The target was a putative TPR repeat protein from Vibrio, and the binder was a 93-residue minibinder. All structures and outcomes below were computed, and none was measured at the bench.

Target sequence: MTAKTDLDNDVWLWFSVRWQRFVDQTRFSLQKERIATEFEQLKTCALFIGYPRSGHSIYGSILDAHPDMLVAHRLDALACVGKKPDMKKLGYLIKRNSERFAQNSRMLTGYAYDIDTGWQGKHRNLVAVADQEGKRTTLKLGENPELIETLLGQDKPMVKFIHITRNPFDNIATWSRRMGRSLEYTTDKYLELCRYNKEIISRLPENRVVTLRHEDLIDDFESTVGTLLDYLELEKDPHIIAKCRESVYSSPNQSRNKVNWSPDLVHRVETEIQAFDFMRHYHFGN

Starting binder, the first incumbent: MDDLKEILKELKELKKELKKKQKKSKKNRKEDRKEFKAFLKNSGKSKKEIDEDEEEFEKYEEAFMKFFKDMLKLLDLIEKELEEEEKKEKKKR

Predicted structure:
């Protein structure tokens, strides 16, 4: 029952974000000359690829807490990209979404990732923006691989990708419970995303994608955040990093233990993930 | 002119996304109803309590069907207005 209610609320949230995005696109079109100048210094537009419930919202909240970056939440910015992307428009859409998300207490599926740096939904010098969509970006790029070349061809901002992984048994278990679908159904969907992300990553230069583990954020926070900030060419301010650390769990949540895994399904997942370099180190026991 | 054409393209894409979401929601509702009925059968609730819960579930379903219908109708009206404005701009050229 609760899972069904959450899905219905997600539809209303989904439309609200889409309507706001349409309004912002209209405003950009009508005031393009004025608004576009605000994004002349923008260096990077980052796109998350990945999996629902992988923990990428924690990474997005950390980045949005940085004074030189804004992160959109559930924007689906790629839906606004044509064959000739207007990257300053994307910057504007991300900025507006981030500002509104901050004004709405940063609630996402019943959890808020408020990090008290004063910079979430605000910026000092806007160097980077990101869309924290994940699954929809993976699906769009997988279904339209020619878009990858179009995005890689952009400059100021340059497009970079952030791929967040989590132990598949924890990811599938959490996503299955959130969807209200069986582990078997969710496993099929999860592996489909893995296959798409493998293909997407194979088309990217090494300096245009970073893969980060959810578990490493918990176990090795400063090094993990430092890697991400270096990747985005953002200043590593110890005060900002310390504030972010206070908001992160002290140990991994192993949700795999909250559901009944058949031995056959465990074996299937362990076998199939061997096809993916970014998944090979995971198994049910770790 | 180019602004109106761009805005109209963006609106048509939003309509496409909404229709796709509506279709997915209809498919999911069929499965959700099966699960809800199974839950109620195993709940230990009285017949009256089961009937009340089923009625409440139907109200939720109706509300979401109405939401999609109303939003598509709104987008259709906005699209019509933009197409009329585009025609006006063409005549000025």
């Amino acid at each position: 029952m609760t899972a069904k209610t959450d899905l219905d609320n997600d539809v209303w949230l989904w439309f609200s974000v889409r309507w706001q995005r349409f309004v912002d696109q209209t405003r950009f079109s009508l005031q393009k000359e004025r608004i576009a100048t605000e994004f002349e210094q923008l260096k990077t537009c980052a796109l998350f690829i990945g999996y629902p419930r992988s923990g990428h919202s924690i990474y997005g909240s950390i980045l949005d807490a940085h004074p030189d970056m804004l992160v959109a939440h559930r924007l689906d910015a790629l839906a606004c990209v044509g064959k000739k992307p207007d990257m300053k428009k994307l910057g504007y859409l991300i900025k507006r979404n981030s500002e509104r998300f901050a004004q709405n207490s940063r609630m996402l599926t019943g959890y808020a990732y408020d990090i008290d740096t004063g910079w979430q939904g605000k910026h000092r010098n806007l160097v980077a923006v990101a869309d924290q969509e994940g699954k929809r970006t993976t699906l769009k790029l997988g279904e339209n691989p020619e878009l990858i070349e179009t995005l890689l061809g952009q400059d100021k901002p340059m497009v970079k990708f952030i791929h967040i992984t989590r132990n598949p048994f924890d990811n599938i278990a959490t996503w299955s419970r959130r969807m209200g679908r069986s582990l078997e159904y969710t496993t099929d969907k999860y592996l489909e995303l893995c296959r798409y992300n493998k293909e997407i990553i194979s088309r990217l230069p090494e300096n245009r994608v970073v893969t980060l583990r959810h578990e490493d954020l918990i176990d090795d926070f400063e090094s993990t955040v430092g890697t991400l900030l270096d990747y985005l060419e953002l200043e590593k301010d110890p005060h900002i990093i310390a504030k972010c650390r206070e908001s992160v769990y002290s140990s991994p949540n192993q949700s795999r233990n909250k559901v009944n895994w058949s031995p056959d399904l465990v074996h299937r997942v362990e076998t199939e993930i061997q096809a993916f370099d970014f998944m090979r180190h995971y198994h049910f026991g770790n | 002119m180019d602004d109106l054409k761009e805005i109209l393209k963006e609106l048509k894409e939003l309509k496409k996304e909404l229709k796709k979401k509506q279709k997915k929601s209809k498919k999911n509702r069929k499965e959700d109803r099966k699960e809800f009925k199974a839950f109620l059968k195993n709940s230990g609730k009285s017949k009256k309590e089961i009937d009340e819960d089923e009625e409440e579930f139907e109200k939720y379903e109706e509300a979401f069907m109405k939401f999609f219908k109303d939003m598509l109708k709104l987008l259709d009206l906005i699209e019509k207005e933009l197409e009329e404005e585009e025609k006006k701009e063409k005549k000025k050229r």

## Step 1: p.Asp32Ala

The change fell in the binder's helix 1. Asp32 formed a salt bridge with the target's Arg181, and its backbone hydrogen-bonded to the target's Lys4. Incorporating p.Asp32Ala was predicted to boost affinity, and the variant became the incumbent. Ala32 held no lasting contact of its own, but binder Glu31 and Glu35 now both paired with Arg181, and Tyr60 reached the target's Leu7. Those neighbors may have made up for the lost acid.

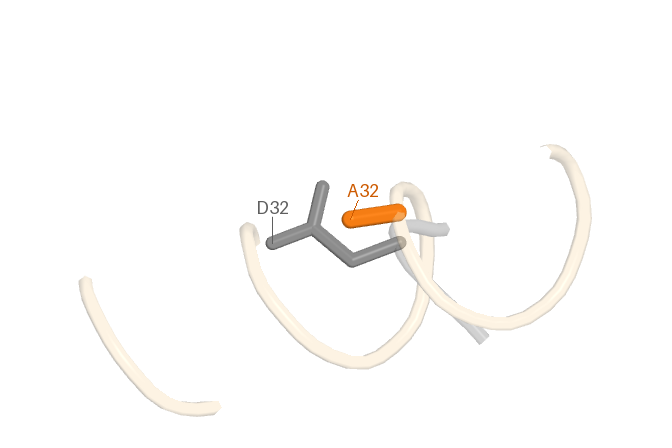
Close-up of p.Asp32Ala, with the old binder laid onto the new pose (old side chain gray, new one orange, target blue); no target residue lies close enough to be drawn. These views use one predicted model apiece and draw its polar contacts as dashes; the description keeps to bonds found in a majority of the models.

## Step 2: p.Glu17Lys

Glu17, in helix 1, formed a salt bridge with the target's Arg21 and sat near the like-charged Asp76. Log: mut=p.Glu17Lys vs ref=the incumbent -> predicted far worse. The incumbent stayed. The model gave no dependable placement for Lys17, so its contacts could not be read. Losing the negative charge that faced Arg21 is the likely reason.

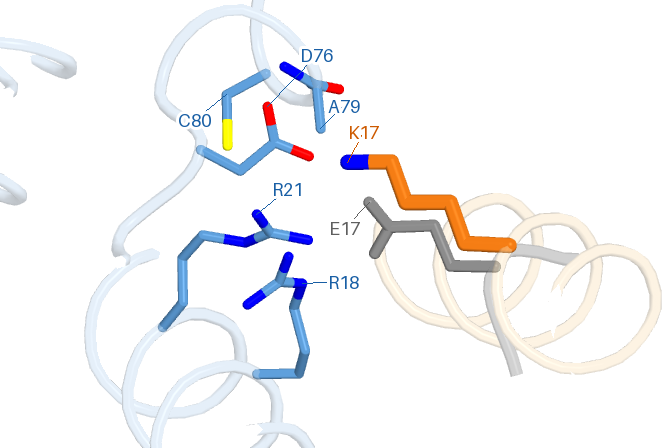
Close-up of p.Glu17Lys, laid onto the earlier design's pose, with the target's Arg18, Arg21, Asp76, Ala79 and Cys80.

## Step 3: p.Glu10Gln + p.Glu17Asp + p.Leu18Phe

All three changes lay in helix 1. Glu10 touched the target's Phe22 and Gln25 and formed a salt bridge with Lys89; Glu17 paired with Arg21; Leu18 rested on Trp14. According to the structural model, the combination decreased binding to the target, so the incumbent stayed. Gln10 kept its two neighbors and hydrogen-bonded to Gln25, Asp17 touched Trp14, and Phe18 covered Trp14 and Phe15. However, the salt bridges to Lys89 and Arg21 were gone, a plausible cost that cannot be pinned on one change.

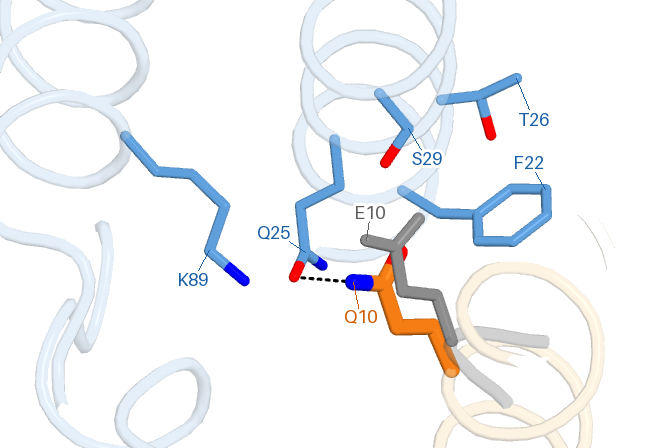
Close-up of p.Glu10Gln with the target's Phe22, Gln25, Thr26, Ser29 and Lys89.

## Step 4: p.Lys21Glu + p.Glu56Gln

Lys21, in helix 1, lay against the target's Trp14 with the like-charged Arg136 nearby. Glu56, in helix 2, formed a salt bridge with the target's Lys4. The p.Lys21Glu + p.Glu56Gln substitution was predicted to be neutral with respect to affinity, and the incumbent was kept. Glu21 stayed on Trp14 and paired with Arg136, while Gln56 touched Lys4 without a salt bridge. One ionic contact gained and another lost may have roughly cancelled.

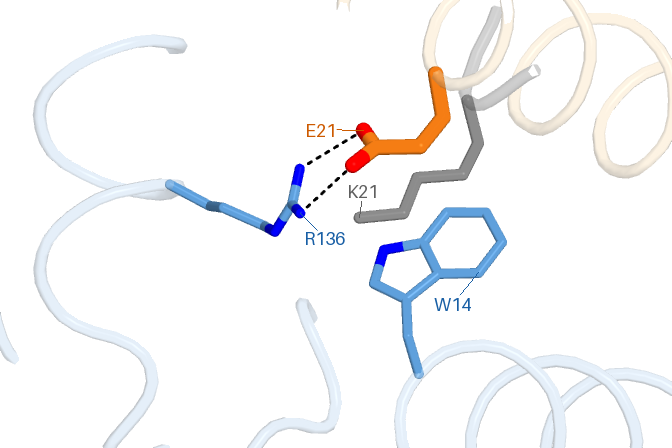
Close-up of p.Lys21Glu with the target's Trp14 and Arg136.

## Step 5: p.Glu17Tyr

This change returned to Glu17, still paired with the target's Arg21 and close to Asp76. The binder was changed by p.Glu17Tyr; what followed for binding was a large predicted impairment. The incumbent stayed. Tyr17 had no trustworthy pose. Tyrosine carries no negative charge to offer Arg21, which probably mattered here.

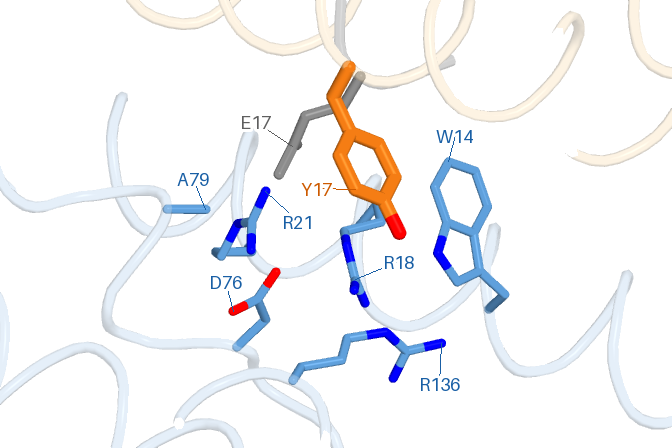
Close-up of p.Glu17Tyr, laid onto the earlier design's pose, with the target's Trp14, Arg18, Arg21, Asp76, Ala79 and Arg136.

## Step 6: p.Lys21Tyr

Lys21 was again the starting point, resting on the target's Trp14 with Arg136 close by. Incorporating p.Lys21Tyr was predicted to boost affinity, and the variant became the incumbent. Tyr21 stayed on Trp14, and binder Glu17 gained a salt bridge with the target's Arg18. An aromatic ring probably suits Trp14 better, and it removes a positive charge from beside Arg136.

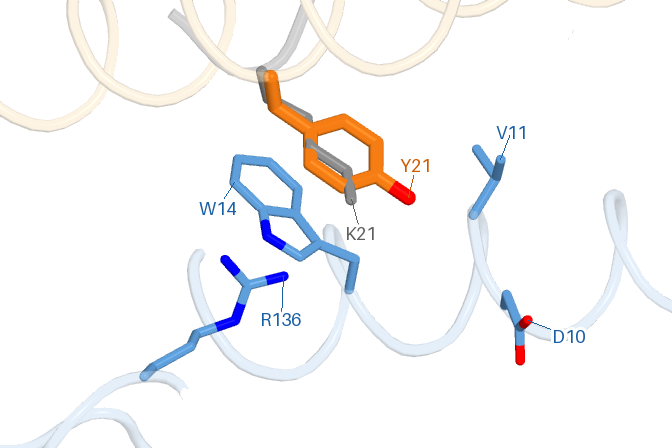
Close-up of p.Lys21Tyr with the target's Asp10, Val11, Trp14 and Arg136.

## Step 7: p.Arg29Gln

Arg29, in helix 1, had no lasting contact with the target. Log: mut=p.Arg29Gln vs ref=the incumbent -> predicted far worse. The incumbent stayed. Gln29 could not be placed reliably, and the contacts did not explain so large a drop.

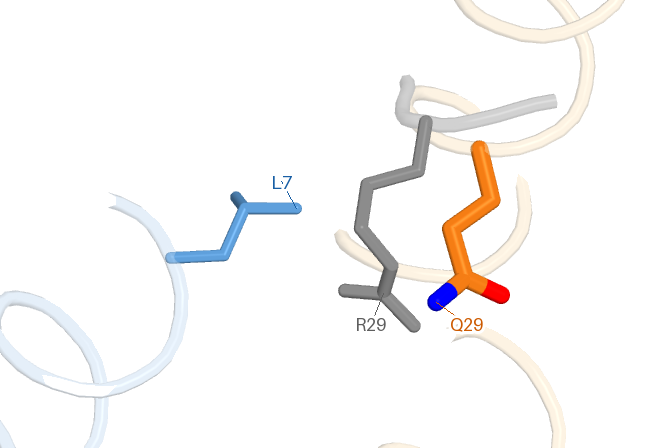
Close-up of p.Arg29Gln, laid onto the earlier design's pose, with the target's Leu7.

## Step 8: p.Glu10Trp + p.Glu31Gln

Both residues were in helix 1. Glu10 touched the target's Phe22 and Gln25 and paired with Lys89; Glu31 paired with Arg181. According to the structural model, the two changes together strongly decreased binding to the target, and the incumbent stayed. Trp10 covered Phe22, Gln25 and Ser29, but Gln31 only grazed Arg181. Two acids facing basic target residues had been lost, which may outweigh the added ring; their shares cannot be separated.

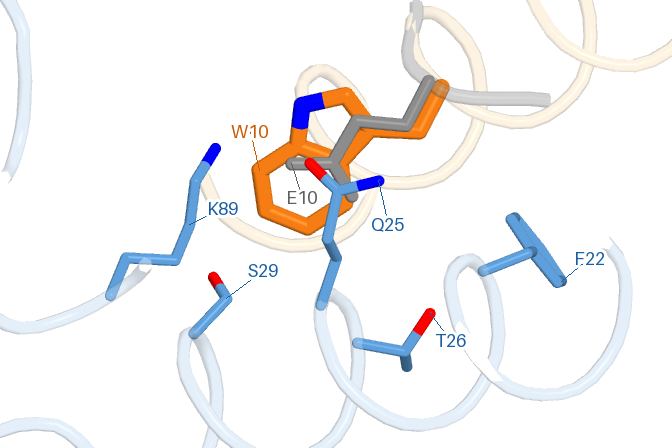
Close-up of p.Glu10Trp with the target's Phe22, Gln25, Thr26, Ser29 and Lys89.

## Step 9: p.Tyr60Phe

Tyr60, in helix 2, lay against the target's Lys4 and Leu7. The p.Tyr60Phe substitution was predicted to reduce affinity for the target by a wide margin, so the incumbent stayed. Phe60 touched Lys4 and Asp8, and Tyr21 and Phe64 picked up Val11 and Asp8. Glu17 lost its salt bridge with Arg18, and Ala32 left Arg181. Only a hydroxyl had been removed, and these shifts do not fully account for the size of the drop.

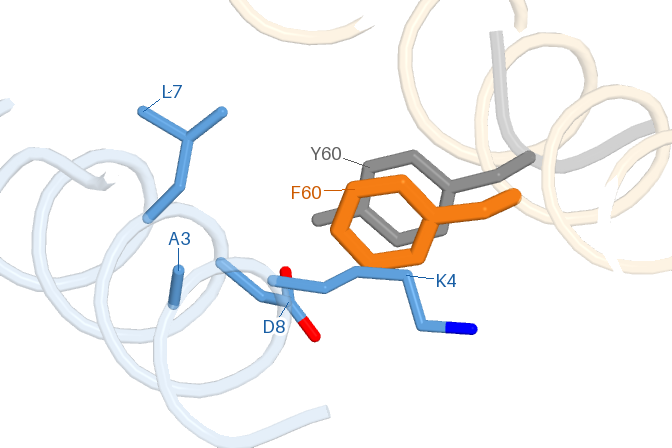
Close-up of p.Tyr60Phe with the target's Ala3, Lys4, Leu7 and Asp8.

## Step 10: p.Leu14Ser + p.Leu18Gln

These helix 1 leucines faced the target's aromatic patch: Leu14 on Arg18 and Phe22, Leu18 on Trp14 and Phe15. The binder was changed by p.Leu14Ser + p.Leu18Gln; the predicted consequence for binding was severe impairment. The incumbent stayed. Neither new side chain had a pose worth reading. Polar groups in place of greasy ones against aromatic rings are the likely fault, though the pair was not tested separately.

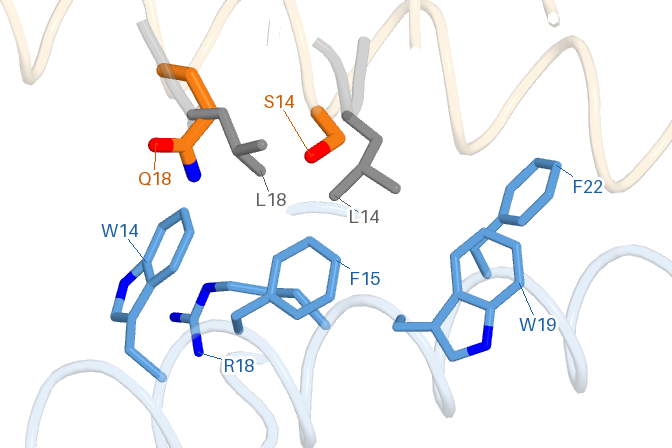
Close-up of p.Leu14Ser and p.Leu18Gln, laid onto the earlier design's pose, with the target's Trp14, Phe15, Arg18, Trp19 and Phe22.

## Step 11: p.Tyr60Thr + p.Phe64Leu

In helix 2, Tyr60 rested on the target's Lys4 and Leu7, and Phe64 on Val11. Incorporating p.Tyr60Thr + p.Phe64Leu was predicted not to alter affinity, and the incumbent was kept. Thr60 made only faint contact with Ala3 and Asp8, while Leu64 covered Leu7 and Val11. Elsewhere, Tyr21 reached Val11 and Asn28 hydrogen-bonded to Arg181 and Tyr185, but Glu17 lost Arg18. Gains and losses may have balanced.

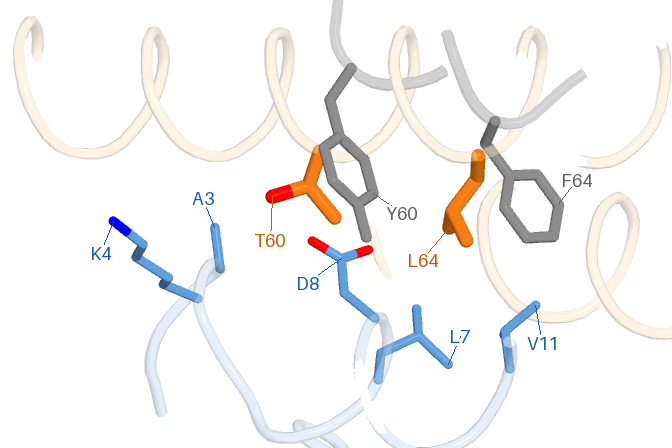
Close-up of p.Tyr60Thr and p.Phe64Leu with the target's Ala3, Lys4, Leu7, Asp8 and Val11.

## Step 12: p.Tyr21Met + p.Asn28Trp

Both changes were in helix 1. Tyr21 lay on the target's Trp14, and Asn28 brushed Arg181 and Tyr185. Log: mut=p.Tyr21Met + p.Asn28Trp vs ref=the incumbent -> predicted far worse. The incumbent stayed. Neither replacement was placed with confidence. Loss of the aromatic ring on Trp14 may have contributed, but bulky Trp28 cannot be ruled out.

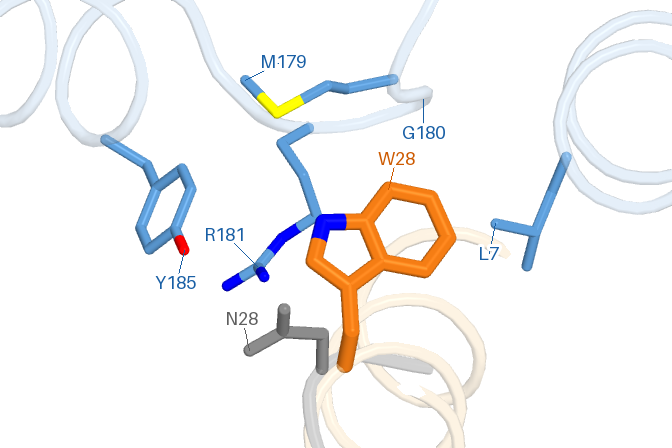
Close-up of p.Asn28Trp with the target's Leu7, Met179, Gly180, Arg181 and Tyr185.

## Step 13: p.Lys24Glu + p.Ala63Arg

Neither Lys24, in helix 1, nor Ala63, in helix 2, held a lasting contact with the target. According to the structural model, the pair increased binding to the target, and the variant became the incumbent. Glu24 and Arg63 also made no lasting contact. The one gain was Tyr21 reaching the target's Val11, which is thin evidence for a cause.

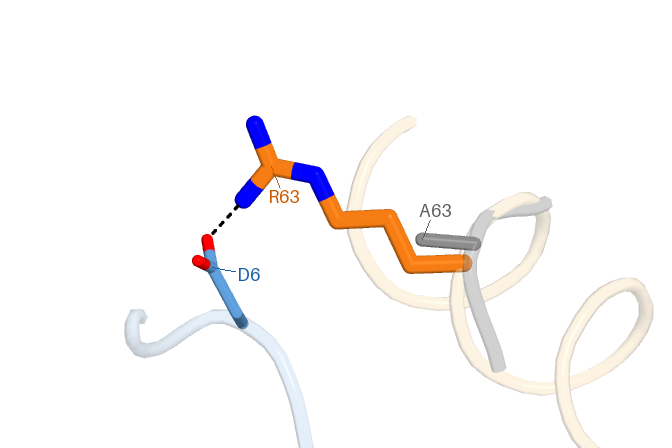
Close-up of p.Ala63Arg with the target's Asp6.

## Step 14: p.Glu31Gln

Glu31, in helix 1, now made only slight contact with the target's Arg181 and Tyr185. The p.Glu31Gln substitution was predicted to reduce affinity for the target, and the incumbent stayed. Gln31 touched nothing consistently. Removing a negative charge near Arg181 is a reasonable explanation.

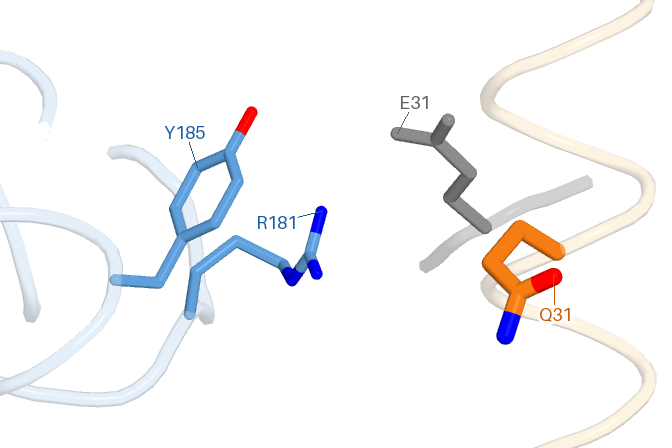
Close-up of p.Glu31Gln with the target's Arg181 and Tyr185.

## Step 15: p.Glu10Asp + p.Leu14Phe + p.Glu81Ala

Glu10, in helix 1, touched the target's Phe22 and Gln25 and paired with Lys89. Leu14, one turn on, lay on Arg18 and Phe22. Glu81, in helix 2, touched nothing steadily. The binder was changed by all three; what followed for binding was a predicted enhancement, and the variant became the incumbent. Asp10 kept every contact of Glu10, Phe14 added Phe15 and Trp19, and Glu6 gained Ser29 and Lys32. The larger aromatic surface at 14 probably helped, but the changes were not tested apart.

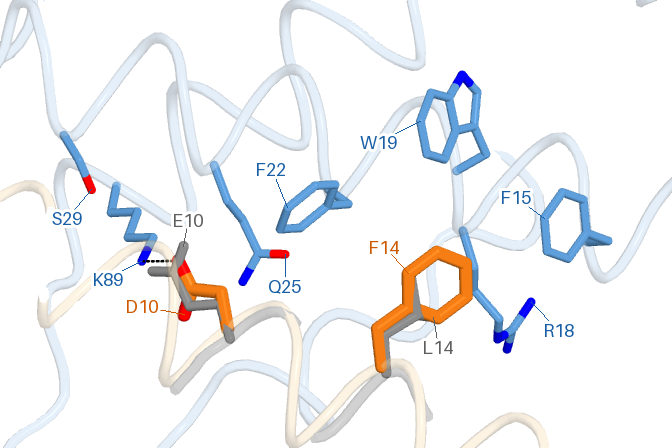
Close-up of p.Glu10Asp and p.Leu14Phe with the target's Phe15, Arg18, Trp19, Phe22, Gln25, Ser29 and Lys89.

## Step 16: p.Leu75Tyr

Leu75, in helix 2, rested on the target's Trp19. Incorporating p.Leu75Tyr was predicted to reduce affinity greatly, and the incumbent stayed. Tyr75 covered Phe15 as well as Trp19, and Asp10 hydrogen-bonded to Gln25. Meanwhile Phe14 lost Phe15, Phe67 lost Val11, and Glu35 lost Ser182. The bulkier side chain may have disturbed its neighbors.

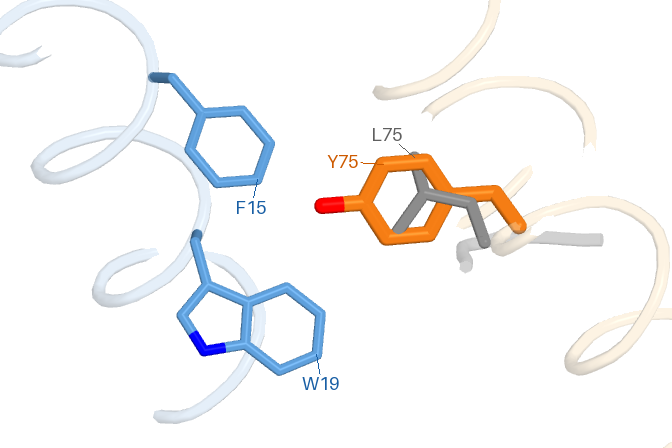
Close-up of p.Leu75Tyr with the target's Phe15 and Trp19.

## Step 17: p.Arg29Gln + p.Asn42Lys

Arg29 now lay against the target's Leu7; Asn42, also in helix 1, touched nothing steadily. Log: mut=p.Arg29Gln + p.Asn42Lys vs ref=the incumbent -> predicted equivalent. The incumbent was kept. Neither new residue held a contact, Tyr60 left Lys4, and Phe64 left Leu7 and Asp8. The contacts do not show what offset these losses.

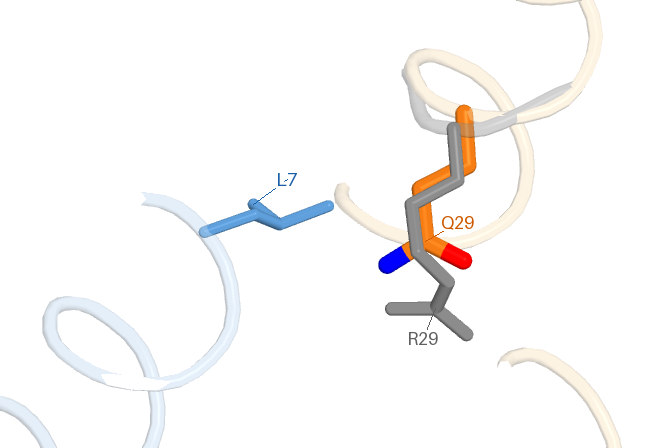
Close-up of p.Arg29Gln with the target's Leu7.

## Final design and lessons

The incumbent from step 15 was the overall best, predicted to bind far better than the start.

Final binder sequence: MDDLKEILKDLKEFKKELKKYQKESKKNRKEARKEFKAFLKNSGKSKKEIDEDEEEFEKYEERFMKFFKDMLKLLDLIEKALEEEEKKEKKKR

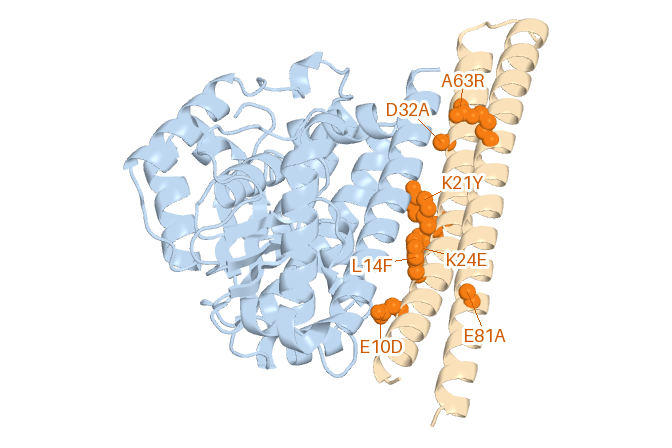
The whole final complex, target pale blue and binder pale orange, with side chains that differ from the start as orange spheres.

The predictions favor a binder that sets greasy and aromatic side chains against the target's Val11, Trp14, Phe15, Trp19 and Phe22, with acids around the rim. At 14 and 18, hydrophobic residues are the safer choice: Phe14 appeared in an improved combination, and the polar pair failed badly. Tyr21 suits Trp14. Leu75 should stay, since tyrosine there was costly. Phe64, Phe67, Phe68, Met71 and Ile78 also line this surface, though only Phe64 was varied, without clear effect.

Glu17 should remain glutamate, facing Arg18 and Arg21; lysine and tyrosine both did badly. An acid at 10 suits Lys89, although its alternatives were tested only in combinations. Glu31 is worth keeping near Arg181, but Asp32 was better as alanine.

Positions 29 and 60 remain unsettled. Gln29 was harmful alone, yet neutral in a later background beside Lys42. Phe60 was harmful, yet Thr60 was tolerated alongside Leu64. Above all, avoid removing acids that face the target's basic residues, or putting polar side chains against its aromatic patch.